Side-chain swaps in a minibinder against gluconolactonase

The target is gluconolactonase: MITLPPHLQVHDPRFAALVHPMSKLERIAEGFTWTEGPVWFGDRDCLLFSDIPSRRILRWSEADGLSVYRNDSGFNNGNTRDRQGRLIGCRHGPRDVVRTEYDGTLTVLARTWQGKRLNSPNDVVVSSDGAVWFTDPTYGILSNFEGFRTPPEQPARNVYRLSSEGDLSVVAGDFVQPNGLCFSPDETRLYIAESGSSHDDDVPAVIRVFDVTGNRLEDGGVFATIDDGLPDGLRCDMQGNLWSSARDGVHCFDPQGVLLGKILVPETVSNLCFGGADGQRLFITATTGVYRTFVDVMGAEPWTRGRLCAG

The starting minibinder is: MRREDMAEFARLFYKEFAELRAEGKNSKEDIEKLLKKHYEKFKKEYGATPEFEDLYNFLKMHIVR

In silico complex, binder last:
């Protein structure tokens, strides 16, 4: 009889198909303060992630281990890739969303809305049409720890969409603190974490779901509730399951919001991404470190499913 | 307070936090007690500065709650 390792907590038998009983939870990097923004570069076989308070973006790979990718990141938080393979990040210090061009220079994609500064963009995704969707909570302006303390200029903590033509619009305006976000594999749904319980016990620790209709979102209500801490980072796998950060680990929900299981992590999880050379790894940013484990699914984002194929 | 000092405070707290969690002592009350212990120790060494208070509130917001 094979017993599951102690870090795999089953809540529904279907979870067993998503994980492997011989998997290990490995701490592949450590010595940080608040790791975030993991993103896999399949074409380079490496992980990038932020340590927000140290103002760095780090790189990790099997071949070379840990190194510094960017030394003055501007308190960079969330990271993703555009459809041309470029790094897109959210910077708490400058209060913007930026793209790293192929020559290494930075292009500011968004920094103001209606003539006023954004709060502190937190996380970001790029849809298949090239639009950039990002959340704008206040974490990066509430203190000098992970940004610069500054009064907000915006009346709300919005979720924005920046079209490939450069048109910026608000797609959701009723979050207390919108945080991680990710698309379903077919991009018909967008999941967004409400993290406002970090500041207000009356705010529920929930993941909201939206139906995507062109450049707009239709509210689908509460998708799932996090039962330990709050949701921060989110990702979907190719089966449409949602994987969410929490205080005790990573929680996996089916497409209807049923909790399937948890990957227990000894540090509070901030975010996660799929990746690995074979596309079957989950990378987990958790407080002072980065963890990795095997999963028997692949991520919904194309750059996470192993090496990119020509055509 | 220097960023290195803030990182060292966080590292020491996280080290003991991981030990408590491994022992099954990870209730909100256990974690808050540990955080306050390190806060008082570090405050004695470096003083109560706005930056230190920001770090304390950051940890409370993300780890304890």
């Amino acid at each position: 009889m094979i017993t599951l390792p102690p870090h795999l907590q089953v809540h529904d038998p279907r979870f067993a198909a998503l994980v492997h009983p011989m998997s290990k939870l490995e701490r592949i990097a450590e010595g940080f303060t608040w790791t975030e923004g993991p993103v896999w570069f399949g074409d380079r076989d490496c992980l990038l992630f932020s340590d927000i308070p140290s103002r760095r973006i780090l790189r990790w790979s099997e071949a070379d281990g840990l190194s510094v990718y960017r030394n003055d990141s501007g308190f960079n938080n969330g990271n993703t890739r555009d459809r041309q393979g470029r790094l897109i990040g959210c910077r708490h210090g400058p209060r913007d969303v930026v793209r790293t061009e192929y020559d290494g220079t930075l292009t500011v994609l968004a920094r103001t809305w209606q003539g006023k500064r954004l709060n502190s963009p937190n996380d970001v995704v790029v849809s298949s049409d090239g639009a950039v969707w990002f959340t704008d909570p206040t974490y990066g302006i509430l203190s000098n720890f992970e940004g610069f303390r500054t009064p907000p200029e915006q009346p709300a903590r919005n979720v924005y969409r920046l079209s490939s033509e450069g048109d910026l619009s608000v797609v959701a305006g009723d979050f207390v603190q919108p945080n991680g976000l990710c698309f379903s594999p077919d991009e018909t749904r967008l999941y967004i974490a409400e993290s406002g319980s970090s500041h207000d016990d009356d705010v529920p620790a929930v993941i909201r779901v939206f139906d995507v209709t062109g450049n707009r979102l239709e509210d689908g209500g509460v998708f799932a509730t996090i039962d330990d801490g709050l949701p921060d980072g989110l990702r979907c796998d190719m089966q449409g399951n949602l994987w969410s950060s929490a205080r005790d680990g990573v929680h996996c929900f089916d497409p209807q919001g049923v909790l399937l299981g948890k990957i227990l992590v000894p540090e509070t999880v901030s975010n996660l991404c799929f990746g690995g050379a074979d596309g079957q790894r989950l990378f987990i940013t958790a407080t002072t470190g980065v963890y990795r484990t095997f999963v028997d699914v692949m991520g919904a984002e194309p750059w996470t499913r192993g090496r990119l194929c020509a055509g | 307070m220097r960023r290195e000092d803030m990182a060292e405070f966080a590292r020491l707290f996280y080290k003991e936090f991981a030990e408590l969690r491994a022992e099954g002592k990870n209730s909100k009350e256990d974690i808050e007690k540990l955080l306050k212990k390190h806060y008082e120790k570090f405050k004695k060494e470096y003083g109560a500065t706005p930056e230190f208070e920001d770090l304390y509130n950051f940890l409370k917001m993300h780890i304890v709650r």

Everything said here about binding, structures and outcomes alike, comes from computational prediction rather than measurement.

The first variant makes the swap Y14F in the binder's first helix, where Tyr14 hydrogen-bonds to the backbone of target Thr33 and rests against Thr287 and Thr288. Predicted affinity is essentially unchanged, so the starting design remains the parent sequence, the one on which further swaps are made. Phe14 keeps only the contact with target Thr287, which suggests that the tyrosine hydroxyl adds little.

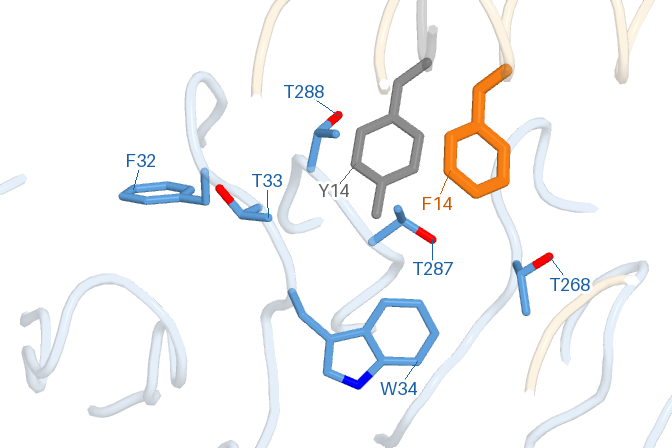
Y14F, with the old side chain in gray, the new one in orange, and target residues including Thr33, Thr287 and Thr288 in blue. Here and below, any dashes link polar atoms that lie close in one sampled model; only those that persist from model to model count as bonds in the text.

R21A/D54P changes two binder helices. Arg21, in the first, lies against target Asp248 and hydrogen-bonds to the backbone of Arg247, close to that residue's positive charge. Asp54, in the third, bonds to the backbone of target Asn144 and forms a salt bridge with Arg149. This variant is expected to be a weaker binder. It cannot be placed reliably on the target, though lost polar contacts and a helix strained by proline are both plausible causes.

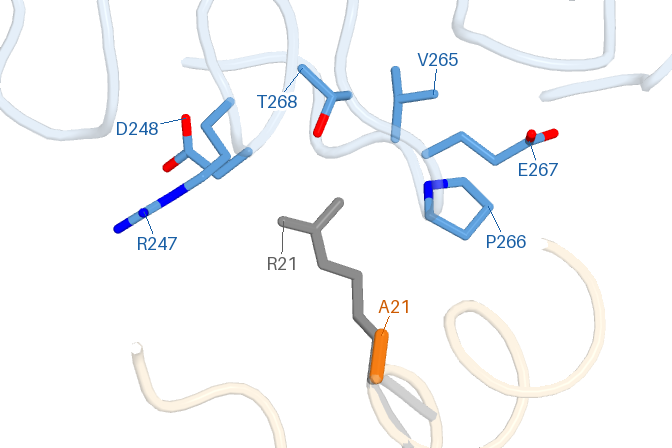
R21A, laid onto the parent's pose beside target Arg247 and Asp248.

In M6R/I63M, binder Met6 has no steady partner, while Ile63, in the third helix, only grazes target Trp34, Arg247, Thr268 and Thr287. The predicted effect is neutral. Arg6 finds no steady partner either, and Met63 settles against the two target threonines without evident benefit.

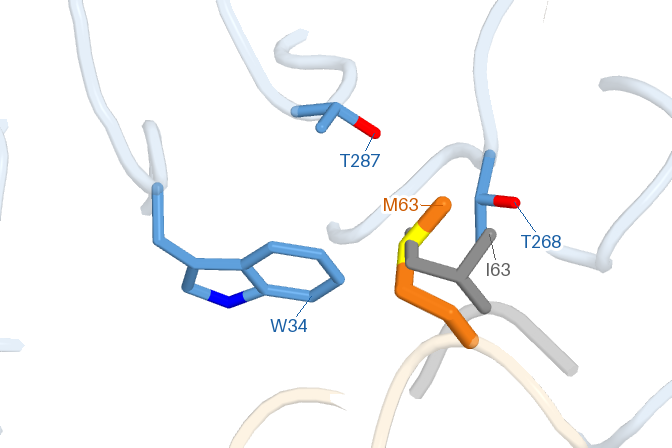
I63M with target Trp34, Thr268 and Thr287.

R21Y/D54S replaces the binder side chains that bond to the target backbone at Arg247 and Asn144, this time with an aromatic ring and a small hydroxyl group. Predicted affinity falls sharply, and no dependable binding geometry emerges. Proline is therefore not needed for a loss at this pair of positions, although the two swaps cannot be judged separately.

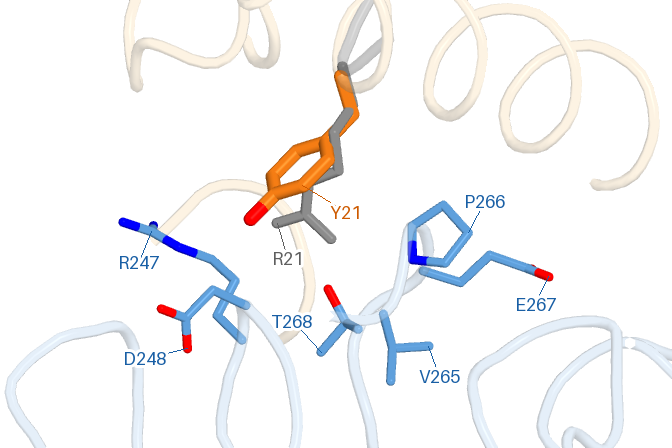
R21Y, superimposed on the parent's pose near target Arg247, Asp248 and Val265.

D54H/L55Q alters neighbors in the binder's third helix: Asp54, paired with target Arg149, and Leu55, which leans on target Phe145. The variant is inferior by the score. Its placement is too uncertain to read contacts from, but giving up a charge pair, a hydrophobic contact or both could account for the loss.

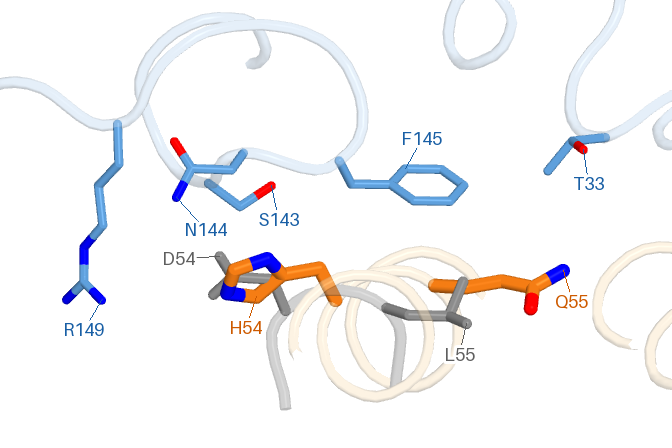
D54H/L55Q with target Asn144, Phe145 and Arg149.

M6R/R21E changes the binder's unengaged Met6 and reverses the charge of Arg21, beside target Arg247 and Asp248. The combination is expected to hurt badly, and it yields no trustworthy complex. A glutamate might be repelled by target Asp248, and M6R is tolerated alongside I63M, but neither swap is tested alone.

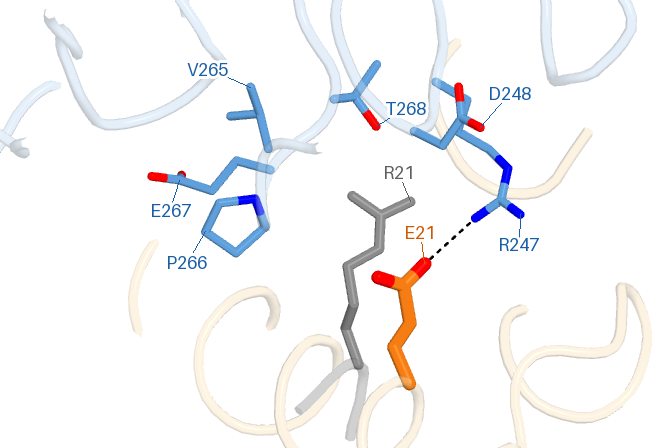
R21E near target Arg247, Asp248 and Glu267.

M6I/R65V pairs another swap at Met6 with one at the binder's terminal Arg65, which forms a salt bridge with target Asp201. Predicted affinity holds about level. Ile6 stays unengaged, Val65 meets target Gly229 and Leu230, and binder Ile31 gains contact with target Arg247. The new packing may offset the missing salt bridge.

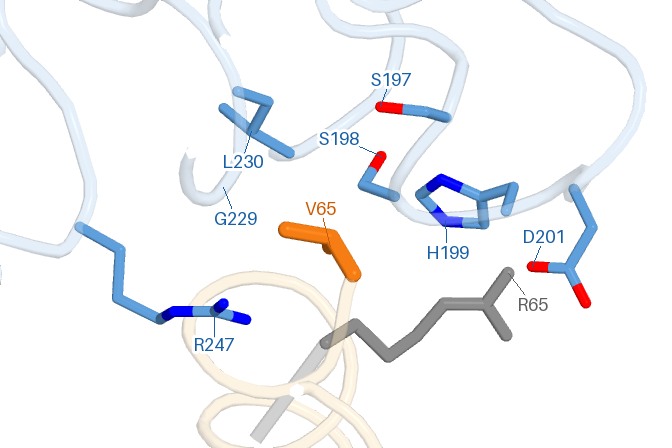
R65V with target Asp201, Gly229 and Leu230.

R3H/R21K replaces two arginines in the binder's first helix: Arg3, which brushes target Ser54, and Arg21, bonded to the backbone of target Arg247. By the score this is roughly a tie, leaving the parent sequence unchanged. His3 makes only glancing contacts, Lys21 bonds to the backbone of target Val265, and binder Arg65 picks up target Ser197. Since the variants with alanine, tyrosine or glutamate at position 21 all lose ground, a long, positively charged donor may suit this site.

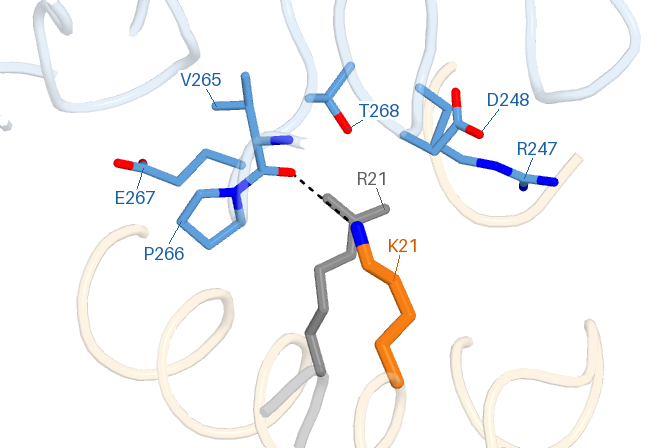
R21K with target Arg247, Asp248 and Val265.

D54A/V64S removes the binder carboxylate that engages target Asn144 and Arg149, and changes Val64, in the same helix, whose backbone bonds to target Arg247. The predicted effect is strongly negative, with no reliable docking. Every variant lacking Asp54 has fared worse, but each carries a second swap, and here serine could also disturb the end of the helix.

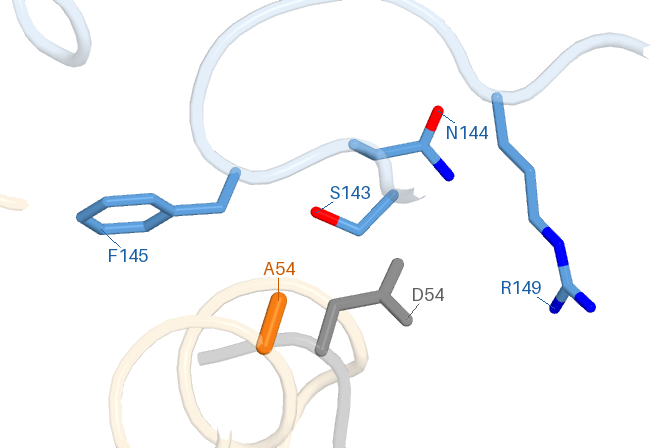
D54A with target Asn144, Phe145 and Arg149.

Y14E/L55A puts an acid in place of binder Tyr14, which sits among target Thr33, Thr287 and Thr288, and trims Leu55 where it meets target Phe145. This variant is expected to be a much stronger binder and becomes the parent sequence. Glu14 lies against target Glu267 and hydrogen-bonds to Thr268, through both backbone and side chain, and to Thr287. Ala55 still touches target Phe145, while binder Phe17 and Ile31 gain contact with target Arg247, and binder Leu59 with target Trp34. A carboxylate probably suits this cluster of hydrogen-bond donors, though this variant alone cannot divide the credit.

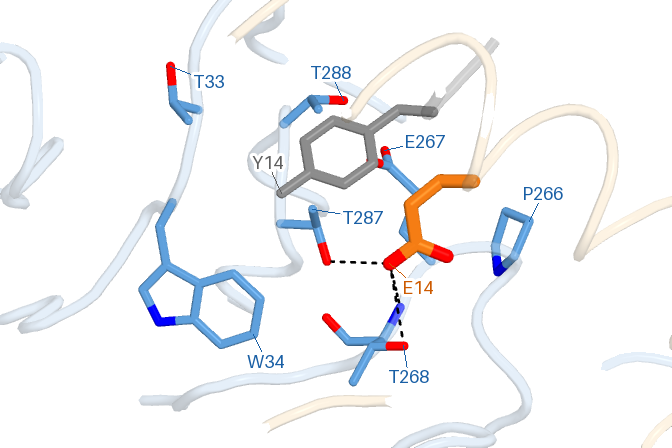
Y14E with target Glu267, Thr268 and Thr287.

A55L restores leucine where binder Ala55 touches target Phe145. Predicted affinity rises, and the swap is carried forward. Leu55 reaches both Thr33 and Phe145 of the target, probably filling space that alanine leaves empty. Binder Arg21 gains a salt bridge with target Asp228, while binder Asp54 loses its bond to target Asn144. The parent sequence now differs from the start only by Y14E, which assigns the earlier gain to the glutamate.

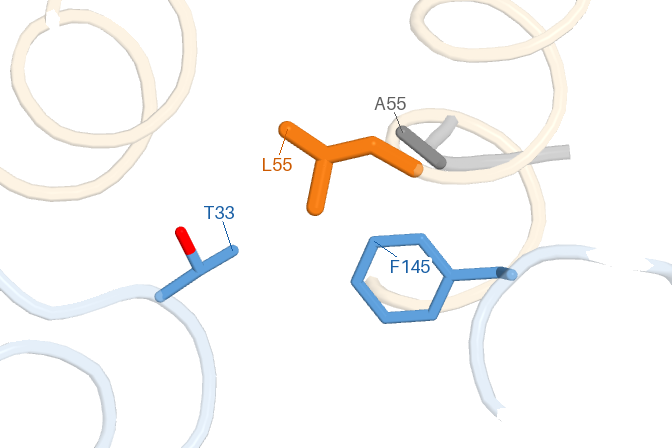
A55L with target Thr33 and Phe145.

R3Y/H62K changes binder Arg3, now resting on target Ser54, and His62, which lies in the third helix against target Trp34 and Tyr139. The pair is expected to help, and both swaps enter the parent sequence. Tyr3 packs against target Phe32, Thr33 and Ser54 and hydrogen-bonds to Thr33 and Asp51. Lys62 keeps both aromatic neighbors and adds a salt bridge with target Asp232, while binder Ala7 comes to rest on target Gly31 and Phe32. The ring's broader contact, the new charge pair or both could explain the gain.

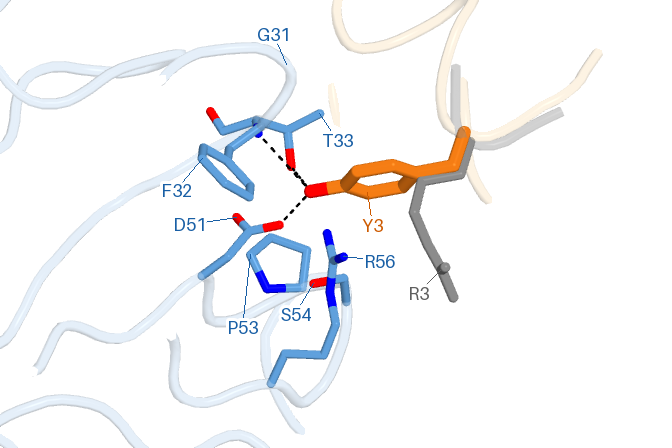
R3Y with target Phe32, Thr33, Asp51 and Ser54.

L55V shortens the binder side chain that spans target Thr33 and Phe145. The result is inferior by the score, so leucine stays. Val55 reaches only Phe145, and binder Tyr3 loses its packing on target Phe32 and Thr33 along with its bond to the Thr33 backbone. New contacts from binder Met6 and Arg11 apparently do not compensate. Like alanine, valine seems too short for this site.

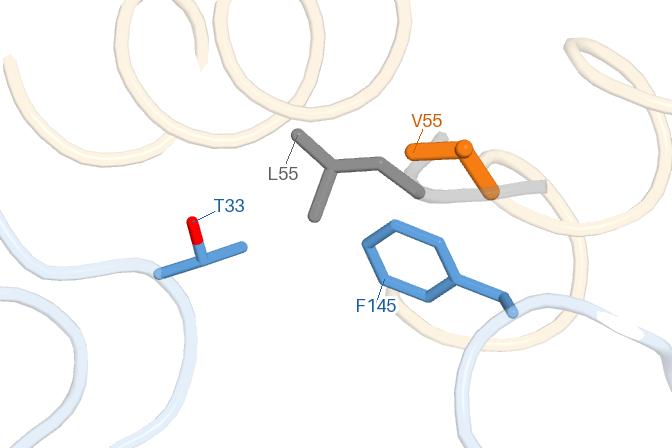
L55V with target Thr33 and Phe145.

A7L/K62L enlarges binder Ala7, in the first helix against target Gly31 and Phe32, and removes the charge of Lys62, paired with target Asp232. Predicted affinity drops steeply, and the binder has no well-defined position on the target. Crowding at position 7 and loss of the salt bridge are both reasonable explanations, and this variant does not distinguish them.

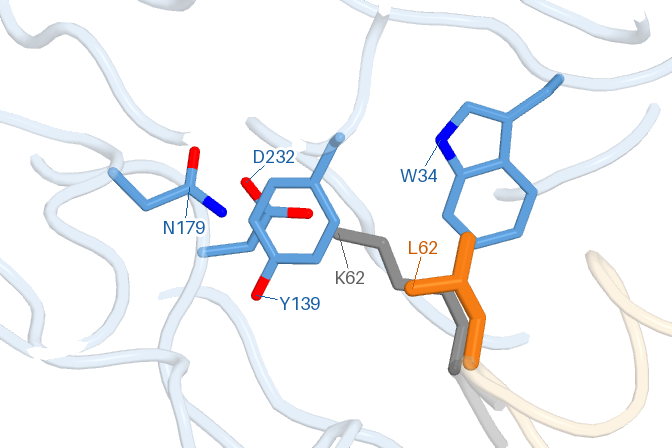
K62L with target Trp34, Tyr139 and Asp232.

The best design overall carries R3Y/Y14E/H62K, has a confidently modelled interface, and is expected to be a much stronger binder than the start: MRYEDMAEFARLFEKEFAELRAEGKNSKEDIEKLLKKHYEKFKKEYGATPEFEDLYNFLKMKIVR

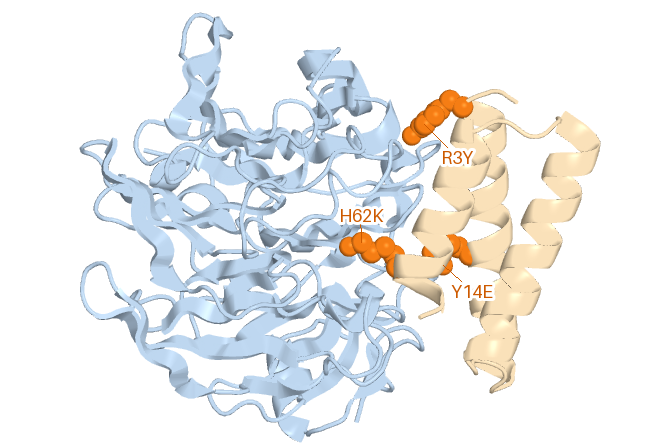
The whole final complex, with the target in pale blue, the binder in pale orange, and the R3Y/Y14E/H62K side chains as orange spheres.

Against this target, the predictions most clearly favor glutamate at binder position 14, accepting hydrogen bonds from target Thr268 and Thr287, and leucine at 55, long enough to span target Thr33 and Phe145. They also favor, as a pair, tyrosine at 3 against target Phe32 and Thr33 and lysine at 62 reaching target Asp232. Binder Phe58, Leu59 and Met61 supply hydrophobic packing across target Trp34, Tyr139 and Phe145, though no swap tests them.

The predictions argue against shortening binder position 55. Less certainly, because the evidence comes from paired swaps, they favor keeping arginine or lysine at 21 and aspartate at 54, and avoiding a bulky residue at 7 combined with an uncharged one at 62.